# Helix and loop contacts between a minibinder and a DUF7736 protein

The target was a DUF7736 domain-containing protein.

Target sequence: MTKREAAVLEIYTGTVMLEEDDRKYTQQYIEKLLGRSFSYVELLNENFTAELKERAKPDFLEICRNATDD

Starting minibinder sequence: SPLTRREKIVEKYLGRFRDTYKKYGEGSEKNFELYQQFSRLLRKTLNVFADKVDDNSDAQLADLEAKAAKVFKSAAKAFIKQVNQ

All structures and outcomes described here were predicted by computation, and none was measured in the laboratory.

## The target's F60–C64 helix

The first mutant carried F38L, in helix 2 of the binder, where the phenylalanine had rested against F60, L61 and C64 of a target helix. It ranked far worse than its parent, the starting design. No reliable bound arrangement emerged. Leucine is hydrophobic but smaller and not flat, so it probably covered this nonpolar patch less completely.

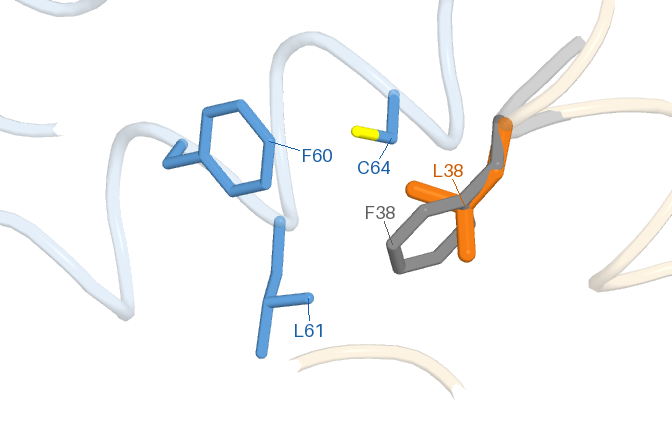
F38L beside target residues F60, L61 and C64, with the old side chain in gray, the new one in orange and the target's residues in blue. Only one of the repeated predictions is pictured each time, with dashes for its possible hydrogen bonds; only those that persist from model to model count as bonds in the text.

F38M replaced the same ring, lying on the target's F60, L61 and C64, with a flexible thioether chain. The substitution was predicted to impair binding severely. Again the binder could not be placed with confidence, which suggested that the patch needed the shape or rigidity of a ring as well as hydrophobicity.

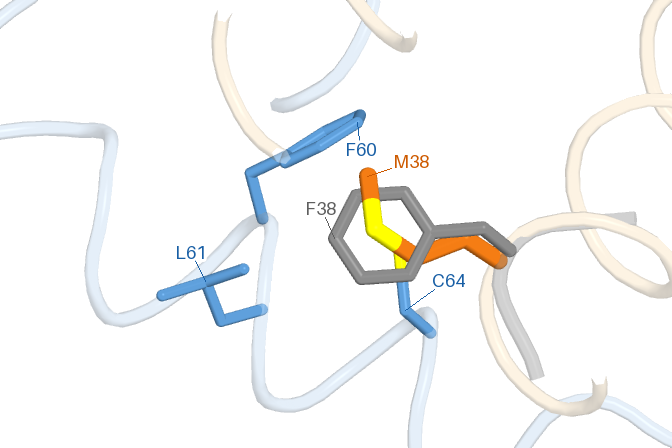
F38M with the target's F60, L61 and C64.

## The target's G14–E19 loop

Farther along helix 2, K52Q removed the charge from a lysine that only grazed the target's M17 and E19. This mutant underperformed the parent in silico by a wide margin, and its position on the target was uncertain. Lost attraction to E19 may have contributed, but the lysine's faint contacts did not explain so large an effect.

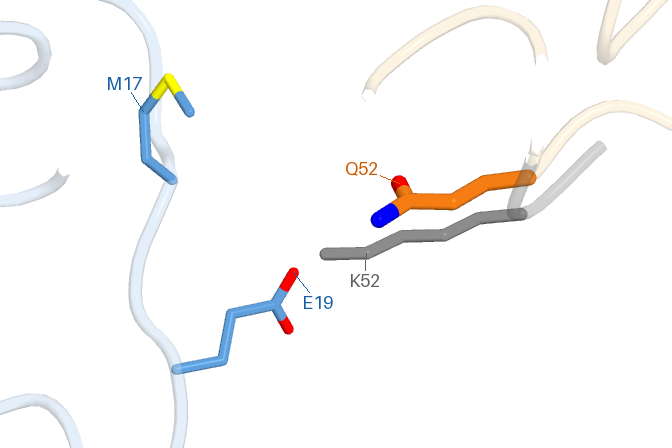
K52Q near M17 and E19 of the target.

The binder's F49 lay against T15 and M17 in the same target loop, and F49N exchanged it for a small polar amide. The mutant ranked worse than the parent. It gave no dependable model of the complex; asparagine was presumably a poor partner for the methionine side chain and the threonine methyl group.

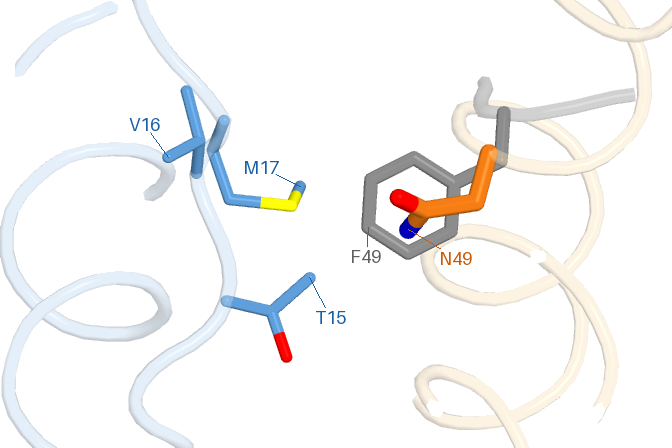
F49N alongside target residues T15, V16 and M17.

In helix 3, K70R altered a lysine that touched the target's G14 and T15 and donated a hydrogen bond to the G14 backbone. Predicted binding was essentially unchanged, and the parent was retained. The arginine lay against target residues T13, G14 and T15 without that hydrogen bond, so broader packing may have offset the lost polar contact.

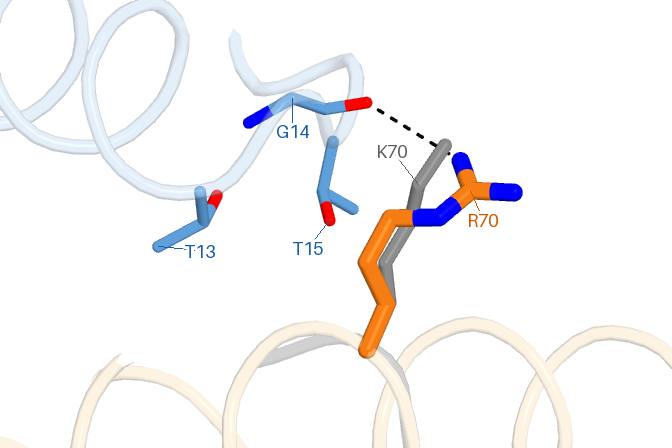
K70R with the target's T13, G14 and T15.

## The nonpolar surface around the target's F60

F38E put a carboxylate where the binder's phenyl ring had met the target's F60, L61 and C64. It was predicted to diminish binding sharply. With no trustworthy bound structure, the reason could only be inferred: burying a charge costs its hydration, and these nonpolar partners offered little in return.

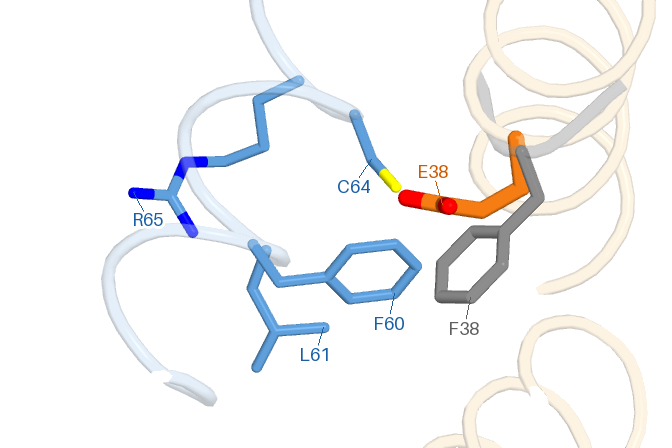
F38E, superimposed on the parent's pose, with target residues F60, L61, C64 and R65.

One helical turn away, the binder's L41 sat among the target's L9, F60, I63 and C64. The L41Y mutant ranked far below the parent, and no convincing binding mode was found for it. The larger, rigid ring probably crowded the site while bringing a hydroxyl into nonpolar surroundings.

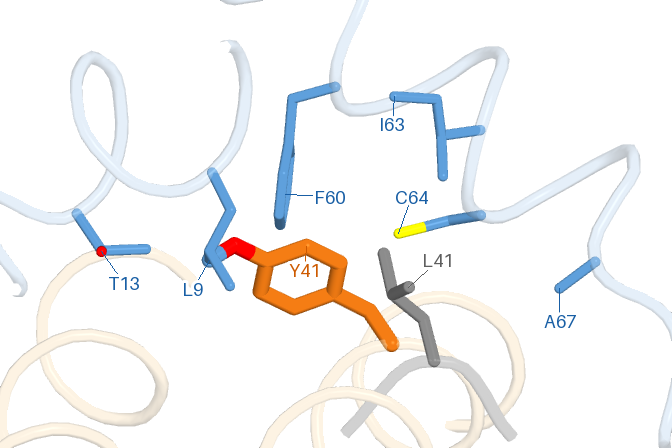
L41Y amid the target's L9, T13, F60, I63, C64 and A67.

## Helix 2 against the target's M17 and E19

K52N placed a short neutral amide where the lysine had brushed the target's M17 and E19. The substitution was predicted to impair binding. N52 made no persistent contact with the target. Elsewhere, binder K44 gained a salt bridge to target E5, binder T45 traded target M17 for L9, and binder V71 lost target T15. As with glutamine, removing the long cationic side chain seemed to loosen the modelled hold on the loop.

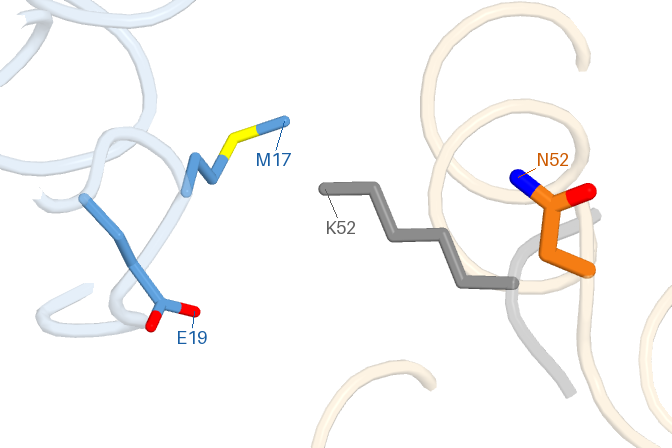
K52N with target residues M17 and E19.

Still on the starting design, F49L substituted a branched aliphatic chain for the ring that touched the target's T15 and M17. This mutant far outperformed its parent in silico and became the new parent. L49 kept the same partners, while binder K52 now formed a hydrogen bond to the target's M17 backbone and a salt bridge with its E19. Binder T45 also gained contact with target L9. A smaller side chain that remained hydrophobic, unlike asparagine, probably let helix 2 settle more closely against the loop.

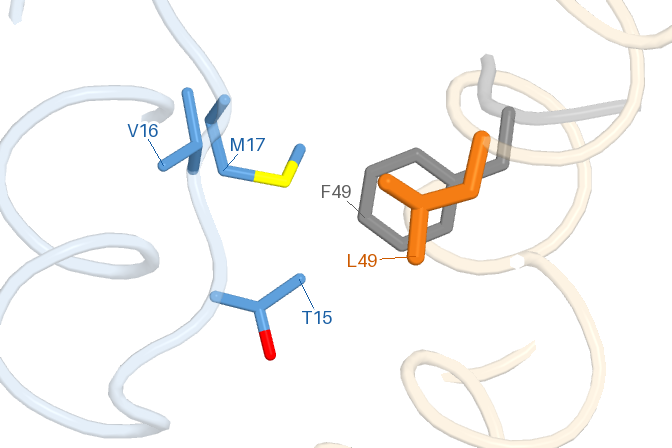
F49L next to the target's T15, V16 and M17.

On this background, K52R changed the lysine that now engaged the target's M17 backbone and E19. The mutant ranked about level with the parent, so lysine stayed. Arginine reproduced both the hydrogen bond and the salt bridge. Set beside the two amides, although those were tested before F49L, this suggested that reach and positive charge mattered more than the exact end group.

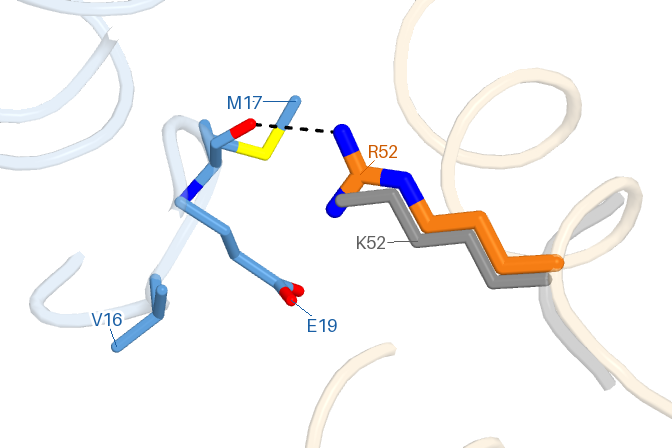
K52R beside V16, M17 and E19 of the target.

## The target's L9–T13 helix and its neighbours

L41R introduced a long, charged side chain in place of the leucine nestled against the target's L9, F60, I63 and C64. Binding was predicted to diminish greatly, and the geometry of the complex was left unresolved. Both the added length and the cost of burying a guanidinium group were likely causes.

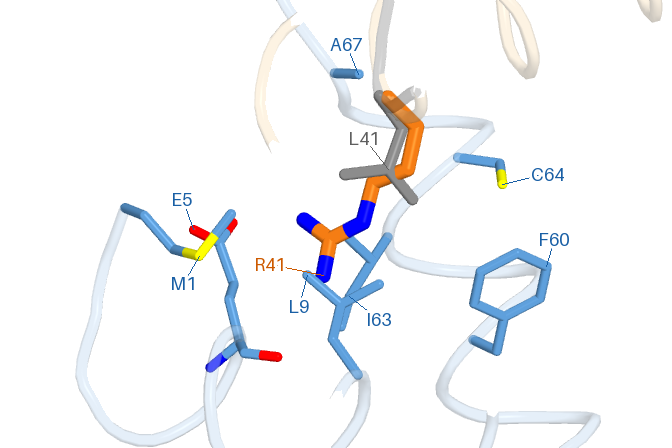
L41R, overlaid on the parent's pose, with target residues M1, E5, L9, F60, I63, C64 and A67.

In helix 3, S74F enlarged a serine that lay against the target's Y12 and T13. The mutant underperformed the parent in silico. The phenylalanine kept those contacts and also reached target K53, so touching more of the target was no advantage in itself. Its bulk may have prevented the helix from approaching as closely.

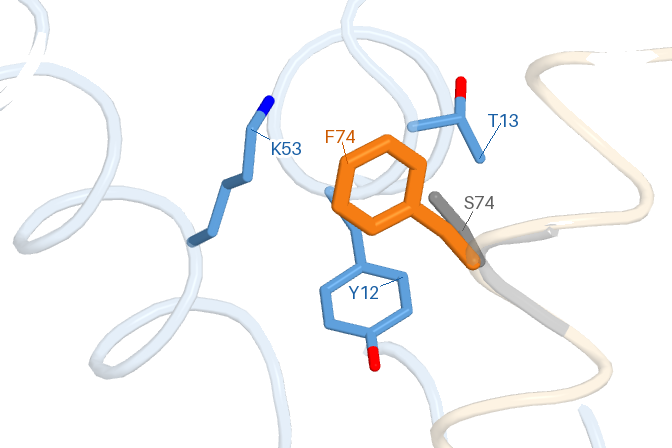
S74F with the target's Y12, T13 and K53.

The adjacent binder residue, A75, made only glancing contact with the target's F60. Replacing it through A75R gave a mutant that ranked far worse than the parent and had no well-defined placement on the target. Arginine would probably have pointed its charge at the nonpolar surface around target L9 and F60.

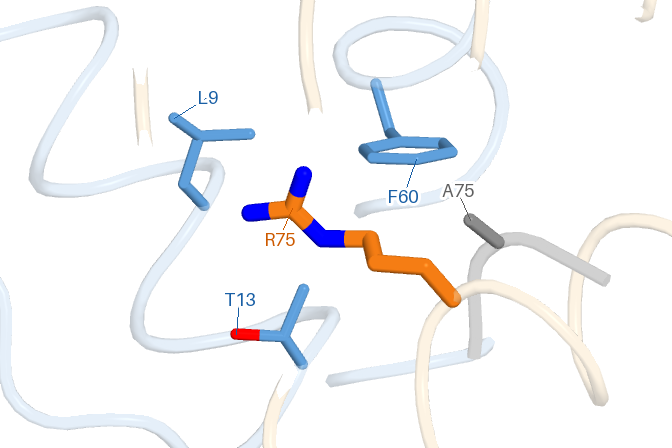
A75R near target residues L9, T13 and F60.

## The rim at the target's K53

K77E reversed the charge of a helix 3 lysine that had no lasting contact with the target. It was predicted to boost binding, and the F49L/K77E mutant became the parent. E77 only skimmed the target's K53. Because charges interact at a distance, replacing a likely repulsion with an attraction could have helped even without close packing.

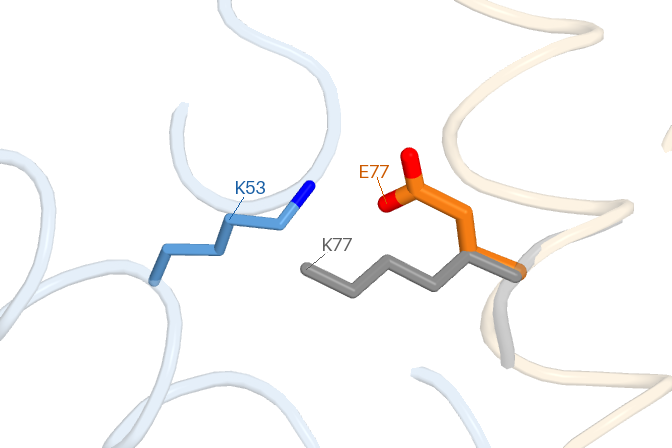
K77E and the target's K53.

## The site between the target's L9 and F60

L41V shortened the binder leucine that contacted the target's L9, F60, I63 and C64. The mutant performed much like the parent in silico and was not carried forward. Valine kept I63 and C64 but no longer reached L9 or F60, while binder F38 picked up a contact with target F60 that it lacked in this parent. The site apparently accommodated a smaller aliphatic residue much more readily than tyrosine or arginine.

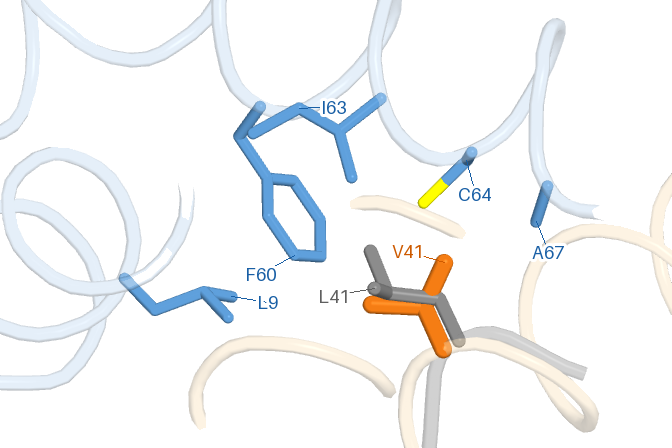
L41V among the target's L9, F60, I63, C64 and A67.

A75F, also made on F49L/K77E, put an aromatic ring in place of the alanine that had just reached the target's F60. The substitution was predicted to improve binding and was kept. F75 packed against target L9, T13 and F60, although binder Q37 lost its contact with target C64. The ring probably filled space left empty by alanine, implying that arginine had fared poorly here because of its charge more than its size.

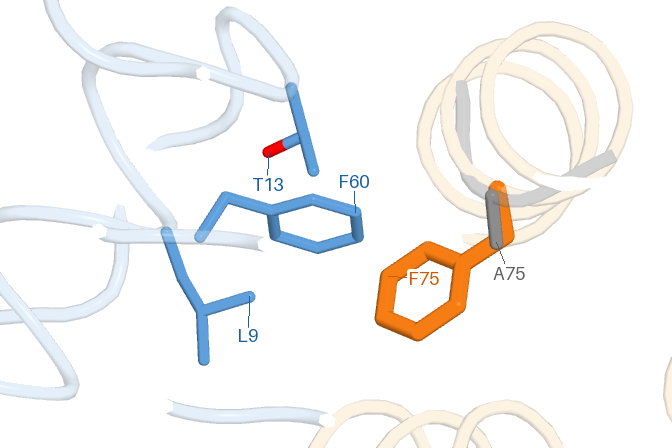
A75F with L9, T13 and F60 of the target.

## The interface as a whole

The best design was F49L/A75F/K77E, which ranked far better than the starting design and had a confidently predicted interface.

Its sequence: SPLTRREKIVEKYLGRFRDTYKKYGEGSEKNFELYQQFSRLLRKTLNVLADKVDDNSDAQLADLEAKAAKVFKSFAEAFIKQVNQ

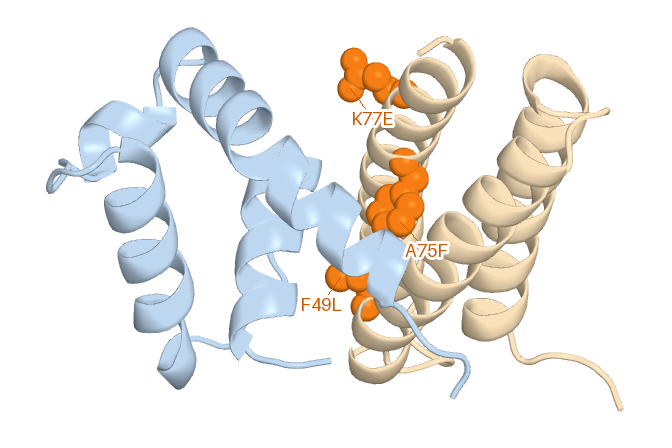
The whole final complex, with the target in pale blue, the binder in pale orange and the side chains changed by F49L/A75F/K77E as orange spheres.

The predictions favored a hydrophobic centre, with binder F38, L41 and F75 covering the target surface formed by L9, F60, L61, I63 and C64. Among the residues tried, phenylalanine was preferred at positions 38 and 75, and leucine or valine at 41. Along the target's loop, the favored combination was leucine at binder position 49 and a long cation, lysine or arginine, at 52 to meet the target's M17 backbone and E19. Binder position 70 accepted either cation.

At the rim, the models favored complementary charges. Binder E77 formed a salt bridge with target K53 in the final complex. Binder R40 and K44 likewise paired with target D69 and D70, though neither was varied, so their contributions remained untested.

The choices to avoid, by these predictions, were charged residues in the nonpolar centre, loss of the ring at binder position 38, tyrosine at 41, neutral amides at 49 or 52, and a bulky ring in place of the small serine at 74.